Scientist: Which surface of this DUF7718 family protein from Halorussus does the nanobody cover? Residues are numbered sequentially along each chain.

Target: MPTFNYRYGVGSYRAKEYQIGVRAEPEVYDRESFAVVLFYTRSNGEYVEVAKIDDSEHEEGTVHFDRYYRADGANRKDFDVDVDSLFEAEDLVKDNWRRYARLYEENHEGQD

Starting nanobody: DVQLVESGGGLVQPGGSLRLSCAYSGSTGNINSVDWYRQAPGKERELVAGIFRRLGSPADSTNYADSVKGRFTISRDSAKNTVYLQMNSLKPEDTAVYYCNAFSVEGRDFYDYWGQGTQVTVSS

The two are predicted to dock like this:
């Protein structure tokens, strides 16, 4: 499991407990980058990322959205999000977590 | 180390109210978020409500399961190191063992703490 500055539960979907984790690096109050991650943990302790907004620097832009809930999401970075801050990224994921969970299950069903 | 103790459970009639408490002690200055979960016999554990502090925010944020919105209220008294779950308009389907769950940070290490639970029974 990656390190987070904080995390919290957002709900249950099909017997999985979904959580949001927030990371700021290098420090909470003097951060150069952030990540907002929607995830769950399997019963065996395995950590599963479903969606992530990350502002790590790339040539196309800084803020990107890793849509792991898509079938090809592990190999794709999207720069189509328009978020100005960590709180906006967090709210976006929080407001859509159930849709992301549903799509993840539809595209990855039976992989538990 | 952090210890969590739930209290306030009991037997109540439908439509009644209870207030659960989650008191945390030990190295509590690092507690950022506390969630309430519940588990009924034969069912999966589910989130009920959570209270957390966003980075740099002057106030706590809250989150609720759809099934309890409008009926349950989570709150925190930081001076008492206690999180409350006010449960109103209780229904038989709210019957479960209720657990509090807290996350703490020590340096770069994150720790997950659970209480032992308190039984809530809603029955005619």
């Amino acid at each position: 499991m990656p390190t987070f500055n904080y995390r919290y539960g957002v709900g249950s979907y099909r017997a999985k407990e979904y959580q949001i984790g927030v990371r700021a690096e290098p420090e909470v109050y003097d951060r150069e980058s952030f990540a907002v991650v929607l995830f769950y943990t399997r019963s065996n302790g395995e950590y599963v990322e479903v969606a992530k907004i990350d502002d790590s620097e790339h040539e196309e832009g800084t803020v990107h959205f890793d849509r792991y809930y898509r079938a090809d999401g592990a190999n794709r970075k999207d720069f189509d999000v328009d978020v100005d801050s960590l709180f906006e990224a967090e709210d976006l994921v929080k407001d859509n977590w159930r849709r992301y969970a549903r799509l993840y299950e539809e595209n990855h069903e039976g992989q538990d | 180390d952090v210890q969590l103790v739930e209290s306030g459970g009991g037997l109540v009639q439908p439509g009644g109210s209870l207030r659960l408490s989650c008191a945390y002690s030990g190295s509590t200055g690092n507690i950022n978020s506390v969630d309430w979960y519940r588990q009924a016999p034969g069912k999966e554990r589910e989130l009920v409500a959570g209270i957390f502090r966003r980075l740099g925010s002057p106030a706590d944020s809250t989150n609720y399961a759809d099934s309890v919105k409008g009926r349950f209220t989570i709150s925190r008294d930081s001076a008492k190191n206690t999180v409350y779950l006010q449960m109103n308009s209780l229904k038989p389907e709210d019957t479960a063992v209720y657990y509090c769950n807290a996350f703490s940070v020590e340096g770069r290490d994150f720790y997950d703490y659970w209480g032992q639970g308190t039984q809530v029974t809603v029955s005619s």

Colleague: Mainly the strand from Asn5 to Tyr13, nearby loops, and a helical patch around Glu90. All structures and binding effects here are computed, not measured.

Scientist: What does combining p.Arg53Phe, p.Arg54Gly and p.Phe103Val do to predicted affinity?

Colleague: Binder Arg53 grazes target Tyr6, Arg54 contacts target Phe87, Glu90 and Asp91, and Phe103 rests on target Arg7. Predicted affinity falls, with no reliable pose. Losing Arg54's salt bridges may matter, but the mutations can't be separated.

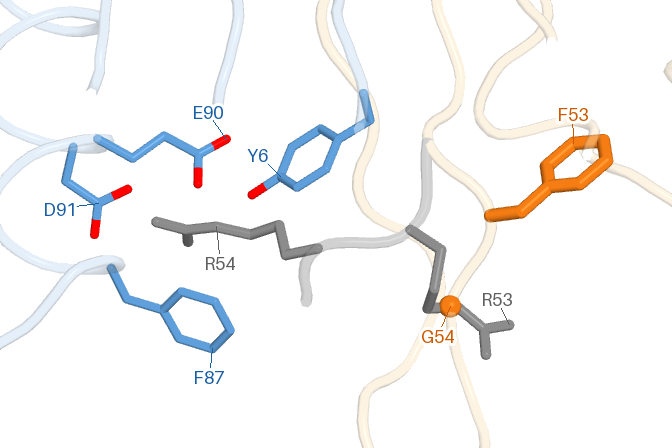
Mutations p.Arg54Gly and p.Arg53Phe near target Tyr6, Phe87, Glu90 and Asp91, with old side chains gray, new ones orange and target residues blue. Throughout, dashed lines are the polar contacts of just the one model drawn; the text goes by what most predictions agree on, which may be fewer bonds.

Scientist: Is the p.Leu55Tyr variant predicted to bind more strongly?

Colleague: Leu55, in CDR2, lies against target Tyr6 and Leu86. The variant is predicted to bind more weakly, and its placement is uncertain. Perhaps the ring is too bulky.

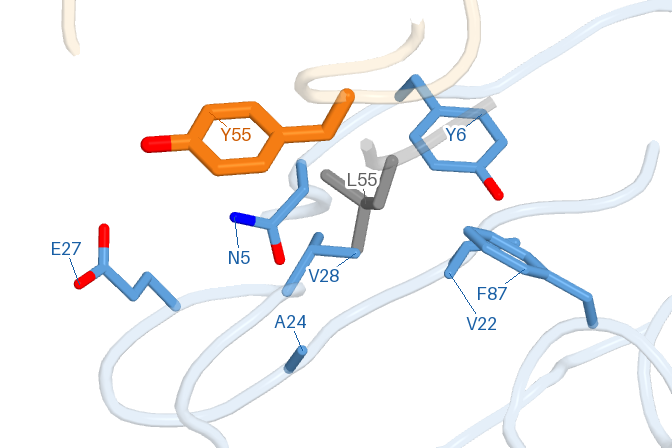
Mutation p.Leu55Tyr near target Asn5, Tyr6, Glu27 and Val28.

Scientist: Is p.Phe103Gln expected to bind better or worse than the starting design?

Colleague: Phe103, in CDR3, leans on target Arg7. Predicted binding improves, making this the best design so far. Glutamine keeps that contact and binder Phe110 joins it, although Leu55 leaves target Leu86. A flexible polar side chain may suit this charged neighbor better.

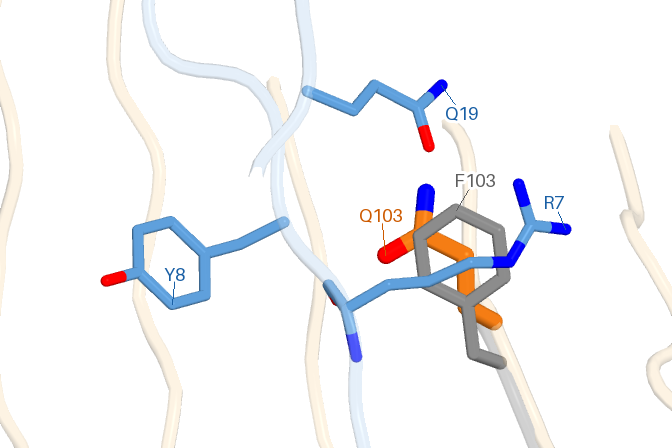
Mutation p.Phe103Gln near target Arg7, Tyr8 and Gln19.

Scientist: Should I prioritize p.Ser33Thr with p.Phe52Leu and p.Arg53Phe?

Colleague: Binder Ser33 hydrogen-bonds to target Arg7's backbone, Phe52 meets target Tyr8, and Arg53 brushes target Tyr6. No, predicted binding falls sharply, leaving no trustworthy pose. Disturbing the strand contacts could explain it, but no single mutation can be blamed.

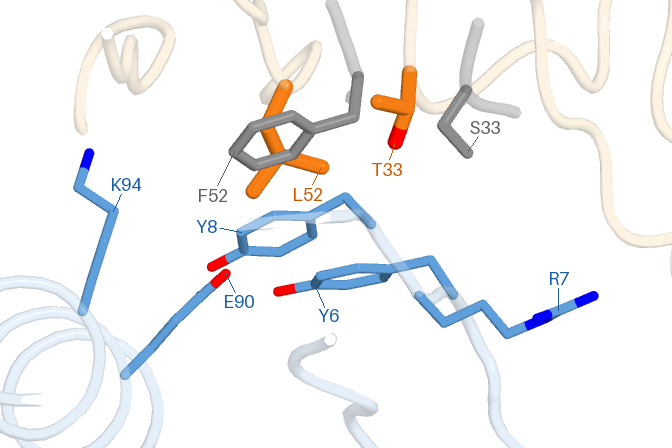
Mutations p.Phe52Leu and p.Ser33Thr near target Tyr6, Arg7 and Tyr8.

Scientist: What does p.Leu55Asp do to computed affinity?

Colleague: Leu55 now touches only target Tyr6. Predicted affinity rises, so this becomes the best design so far. Aspartate hydrogen-bonds to target Asn5 and touches Val28. Binder Phe52 and Arg54 gain contacts with target Tyr6, while Arg54 releases target Phe87. The new bonds seemingly outweigh the like charge of nearby target Glu27.

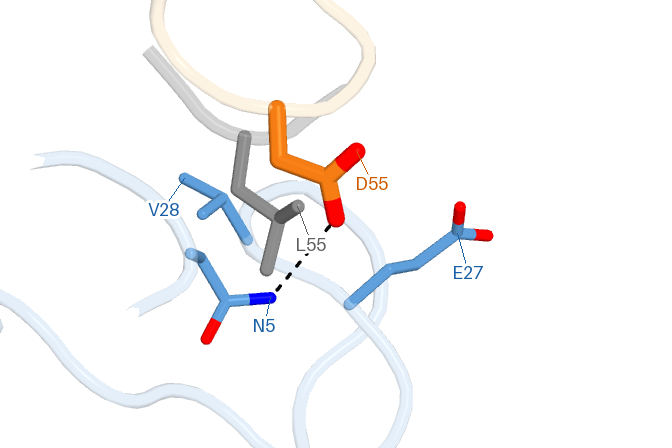
Mutation p.Leu55Asp near target Asn5, Glu27 and Val28.

Scientist: Is p.Asp55Gly expected to bind more strongly?

Colleague: It removes the side chain touching target Asn5 and Val28, near Glu27. Modelled binding is much weaker, with no dependable pose. Any relief from repulsion probably cannot repay the lost hydrogen bond and a floppier loop.

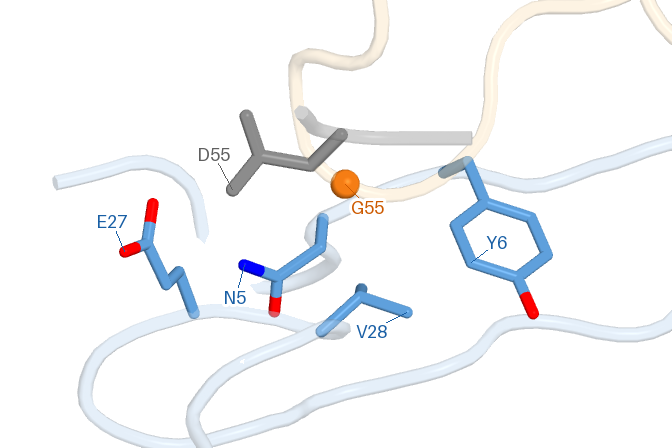
Mutation p.Asp55Gly near target Asn5, Tyr6, Glu27 and Val28.

Scientist: I'm considering ordering p.Arg54Lys. Is it better or worse than the best design so far?

Colleague: Arg54, in CDR2, packs against and hydrogen-bonds to target Tyr6, and forms a salt bridge with Glu90. Predicted binding is far worse, and the pose is unresolved. Lysine keeps the charge, but engaging both partners may need arginine's broad, flat tip.

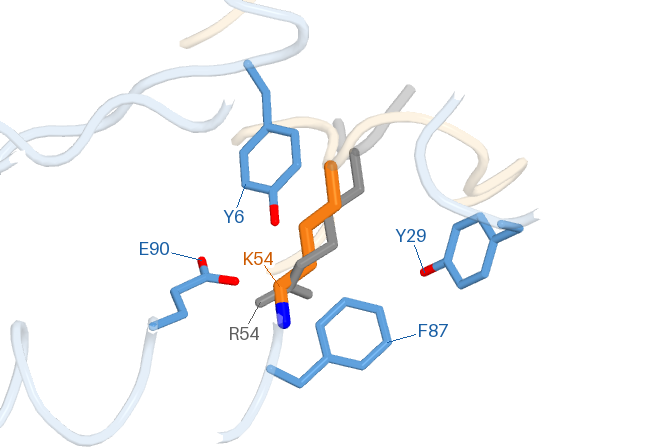
Mutation p.Arg54Lys near target Tyr6, Phe87 and Glu90.

Scientist: Does p.Gln103Glu deserve priority?

Colleague: Gln103 sits against target Arg7. No, predicted binding drops steeply, with no convincing pose. An acid beside arginine sounds attractive, but binder Asp112 already pairs with it, so a second negative charge may be unwelcome.

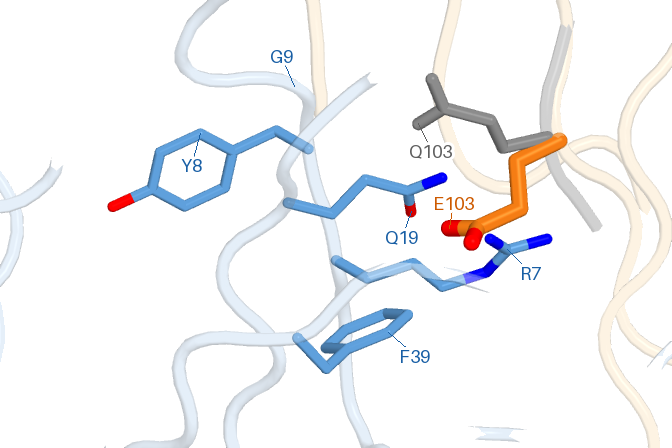
Mutation p.Gln103Glu near target Arg7, Gly9 and Gln19.

Scientist: What happens to modelled affinity with p.Gln103Phe?

Colleague: That restores the original ring in place of the glutamine touching target Arg7. Predicted affinity falls greatly, and no clear pose emerges. Together, these variants suggest a preference for a neutral polar residue here.

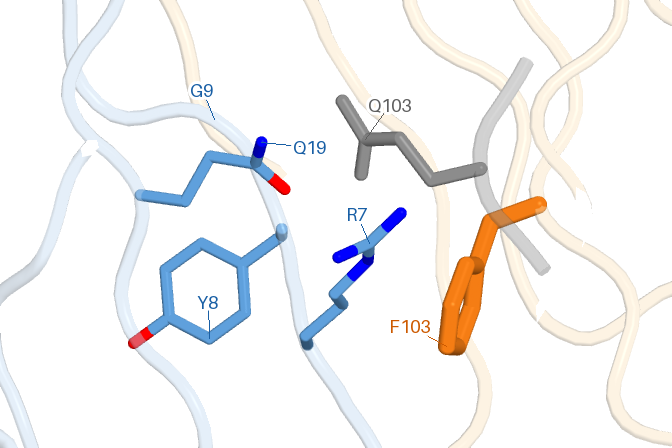
Mutation p.Gln103Phe near target Arg7, Tyr8 and Gln19.

Scientist: Are p.Asn32Ile, p.Arg54Lys and p.Asp112Pro together predicted to strengthen binding?

Colleague: Binder Asn32 contacts target Tyr6 and Arg7's backbone, Arg54 links target Tyr6 and Glu90, and Asp112 bonds to target Arg7 and Gln19. Computed binding is far weaker, without a credible pose. Lysine alone is already damaging, so the other mutations can't be judged.

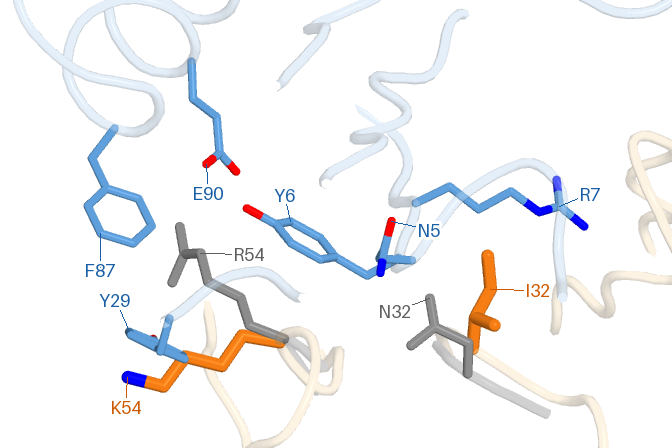
Mutations p.Arg54Lys and p.Asn32Ile near target Tyr6, Arg7 and Glu90.

Scientist: Is p.Val105Thr better or worse?

Colleague: Val105, in CDR3, only skims target Phe4. Neither: predicted binding is about the same, so valine stays. Threonine lightly touches target Thr3, Phe4 and Asn5, while binder Phe110 loses target Phe4. A similarly sized residue at a loose contact plausibly changes little.

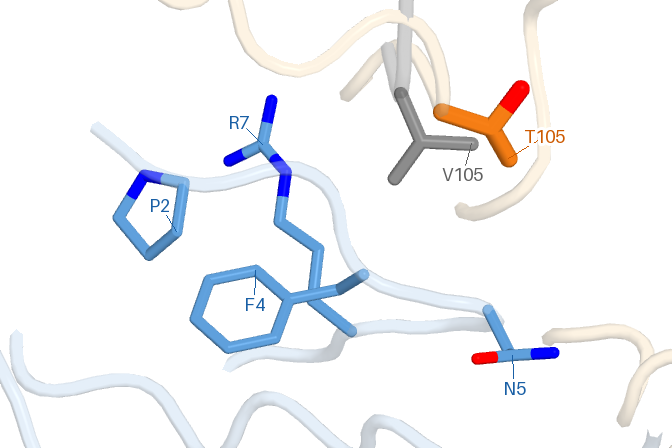
Mutation p.Val105Thr near target Pro2, Phe4, Asn5 and Arg7.

Scientist: Should I prioritize combining p.Arg54Lys, p.Gln103Val and p.Val105Arg?

Colleague: The original residues touch target Tyr6 and Glu90, Arg7, and, faintly, Phe4, respectively. No, predicted binding falls heavily and the pose is uncertain. Again, lysine could account for that by itself.

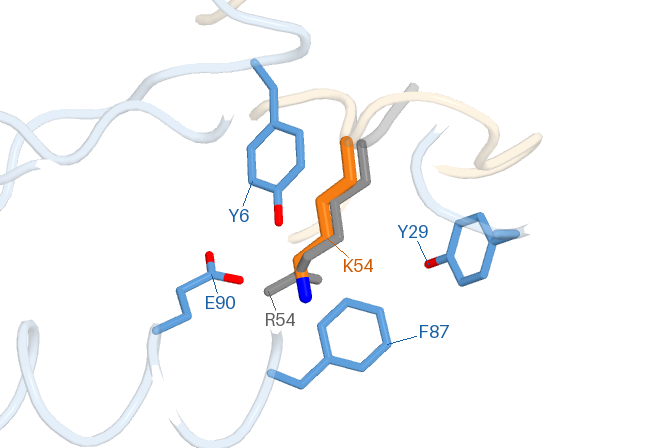
Mutation p.Arg54Lys near target Tyr6, Phe87 and Glu90.

Scientist: What is p.Ser57Leu expected to do to affinity?

Colleague: Ser57, in CDR2, just reaches target Tyr29. The mutation reduces predicted affinity. Yet leucine packs against that tyrosine, binder Arg45 pairs with target Glu17, and binder Arg54 regains target Phe87. The contacts don't explain the decline.

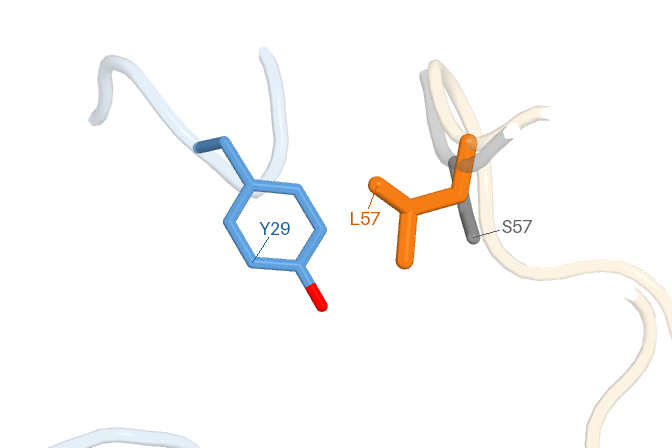
Mutation p.Ser57Leu beside target Tyr29.

Scientist: Is p.Glu106Gly predicted to bind more strongly?

Colleague: Glu106, in CDR3, has no lasting target contact. Yes, modelled binding is stronger, and this becomes the best design so far. Glycine hardly touches target Phe4, but binder Val105 gains target Asn5 and Tyr6, and binder Phe110 gains target Phe39. Added flexibility may let the loop settle closer.

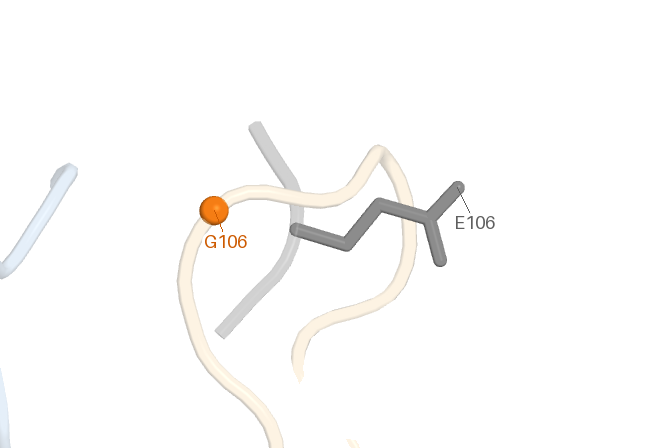
Mutation p.Glu106Gly, with no target residue close enough to draw.

Scientist: Would p.Ser33Ile be a better or worse variant to order?

Colleague: Ser33, in CDR1, hydrogen-bonds to target Arg7's backbone. Predicted binding is much worse, with no reliable placement. Isoleucine lacks the hydroxyl, and its branching may crowd the strand.

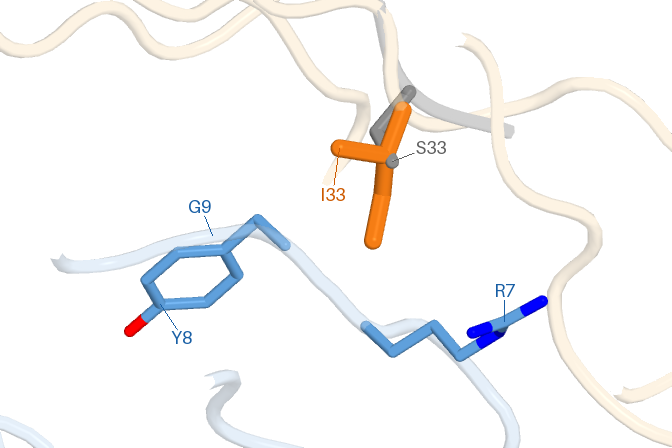
Mutation p.Ser33Ile near target Arg7, Tyr8 and Gly9.

Scientist: Should p.Asp35His be a priority?

Colleague: Asp35, in CDR1, hydrogen-bonds to target Gly9's backbone. No, predicted binding falls. Histidine keeps that bond and packs against target Tyr8 and Gly9, but binder Phe110 loses target Pro2 and Phe39, and binder Asp112 loses target Gln19. The larger ring may shift CDR3's fit.

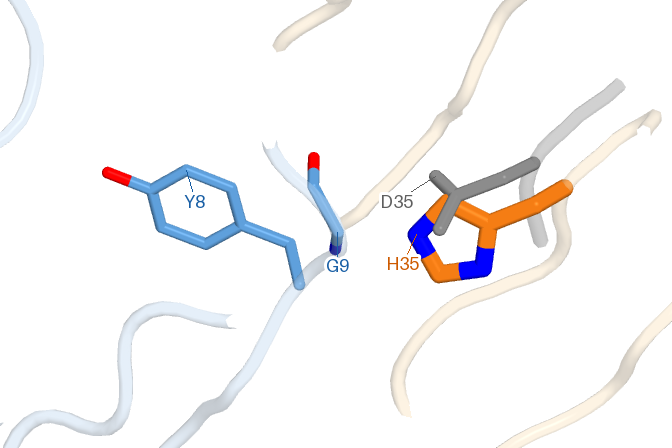
Mutation p.Asp35His near target Tyr8 and Gly9.

Scientist: How does p.Arg54Ile affect computed affinity?

Colleague: Arg54 still spans target Tyr6 and Glu90. Predicted affinity drops sharply, and no firm pose results. Isoleucine offers neither the hydrogen bond nor the salt bridge, which likely explains the loss.

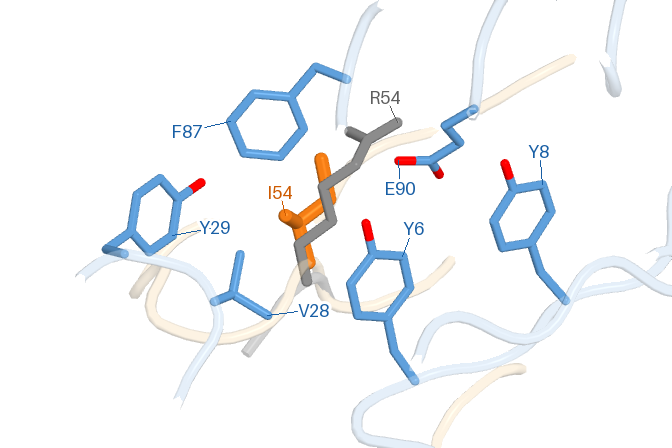
Mutation p.Arg54Ile near target Tyr6, Phe87 and Glu90.

Scientist: Is p.Ser57Arg predicted to bind more strongly?

Colleague: Ser57 makes only glancing contact with target Tyr29. The variant is expected to bind much more weakly. Arginine reaches target Phe87 and pairs with Asp91, but binder Asp35, Glu44 and Phe52 lose contacts with target Gly9, Arg14 and Tyr6, respectively. It may pull the nanobody toward the helix at the strand's expense.

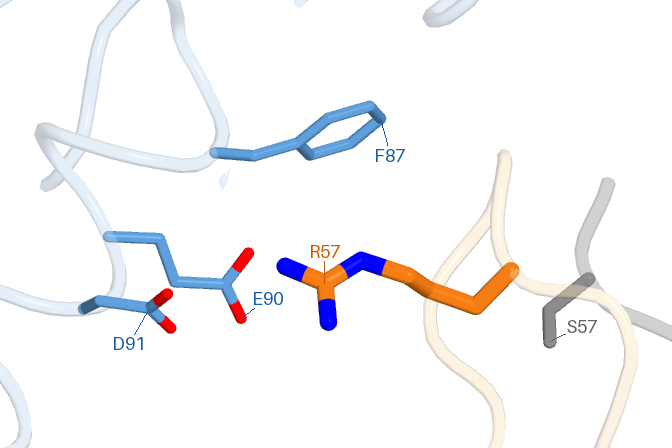
Mutation p.Ser57Arg near target Phe87, Glu90 and Asp91.

Scientist: Are p.Gln103Ser, p.Phe110Asp and p.Tyr111Ala together better or worse?

Colleague: In CDR3, Gln103 touches target Arg7 and Gln19, Phe110 covers a patch including target Met1, Phe4, Arg7 and Phe39, and Tyr111's backbone bonds to target Arg7. Predicted binding improves, and all three are kept. Ser103 retains target Arg7 and hydrogen-bonds to Gln19, Ala111 keeps the backbone bond, and Asp110 only grazes target Met1 and Arg7. The new bond may help, but much packing is lost and no mutation can be credited alone.

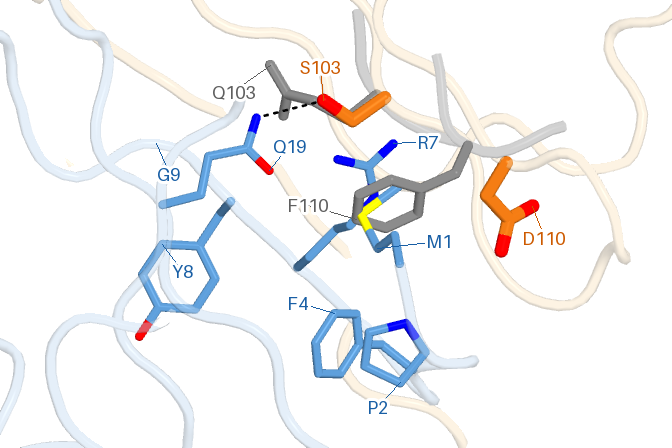
Mutations p.Phe110Asp and p.Gln103Ser near target Met1, Phe4, Arg7 and Gln19.

Scientist: Which design is best overall?

Colleague: That one, carrying p.Leu55Asp, p.Phe103Ser, p.Glu106Gly, p.Phe110Asp and p.Tyr111Ala relative to the start. Its predicted binding is far better, with a confidently modelled interface.

Final nanobody: DVQLVESGGGLVQPGGSLRLSCAYSGSTGNINSVDWYRQAPGKERELVAGIFRRDGSPADSTNYADSVKGRFTISRDSAKNTVYLQMNSLKPEDTAVYYCNASSVGGRDDADYWGQGTQVTVSS

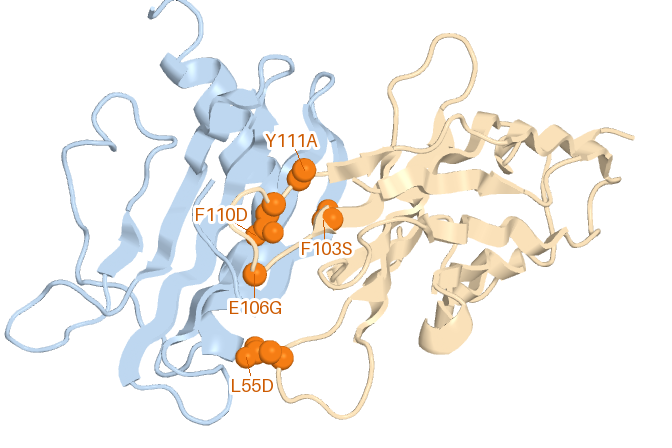
The final complex, with the target pale blue, the binder pale orange and side chains that differ from the start as orange spheres.

Scientist: So what does this target want from a binder?

Colleague: The predictions favor small polar residues along the target's Arg7 to Gly9 backbone, supplied by binder Ser33 and Asp35, with Asn32 alongside and Phe52 against target Tyr6 and Tyr8. In CDR2, they favor arginine at 54 to link target Tyr6 and Glu90, and aspartate at 55 to bond with target Asn5. In CDR3, they favor a neutral polar residue at 103 and glycine at 106, while Asp112 pairs with target Arg7.

They disfavor bulkier residues at binder positions 33, 35 and 57, lysine or isoleucine at 54, tyrosine or glycine at 55, and phenylalanine or glutamate at 103. Extra contacts alone don't ensure better predicted binding, particularly when existing ones along the strand are lost.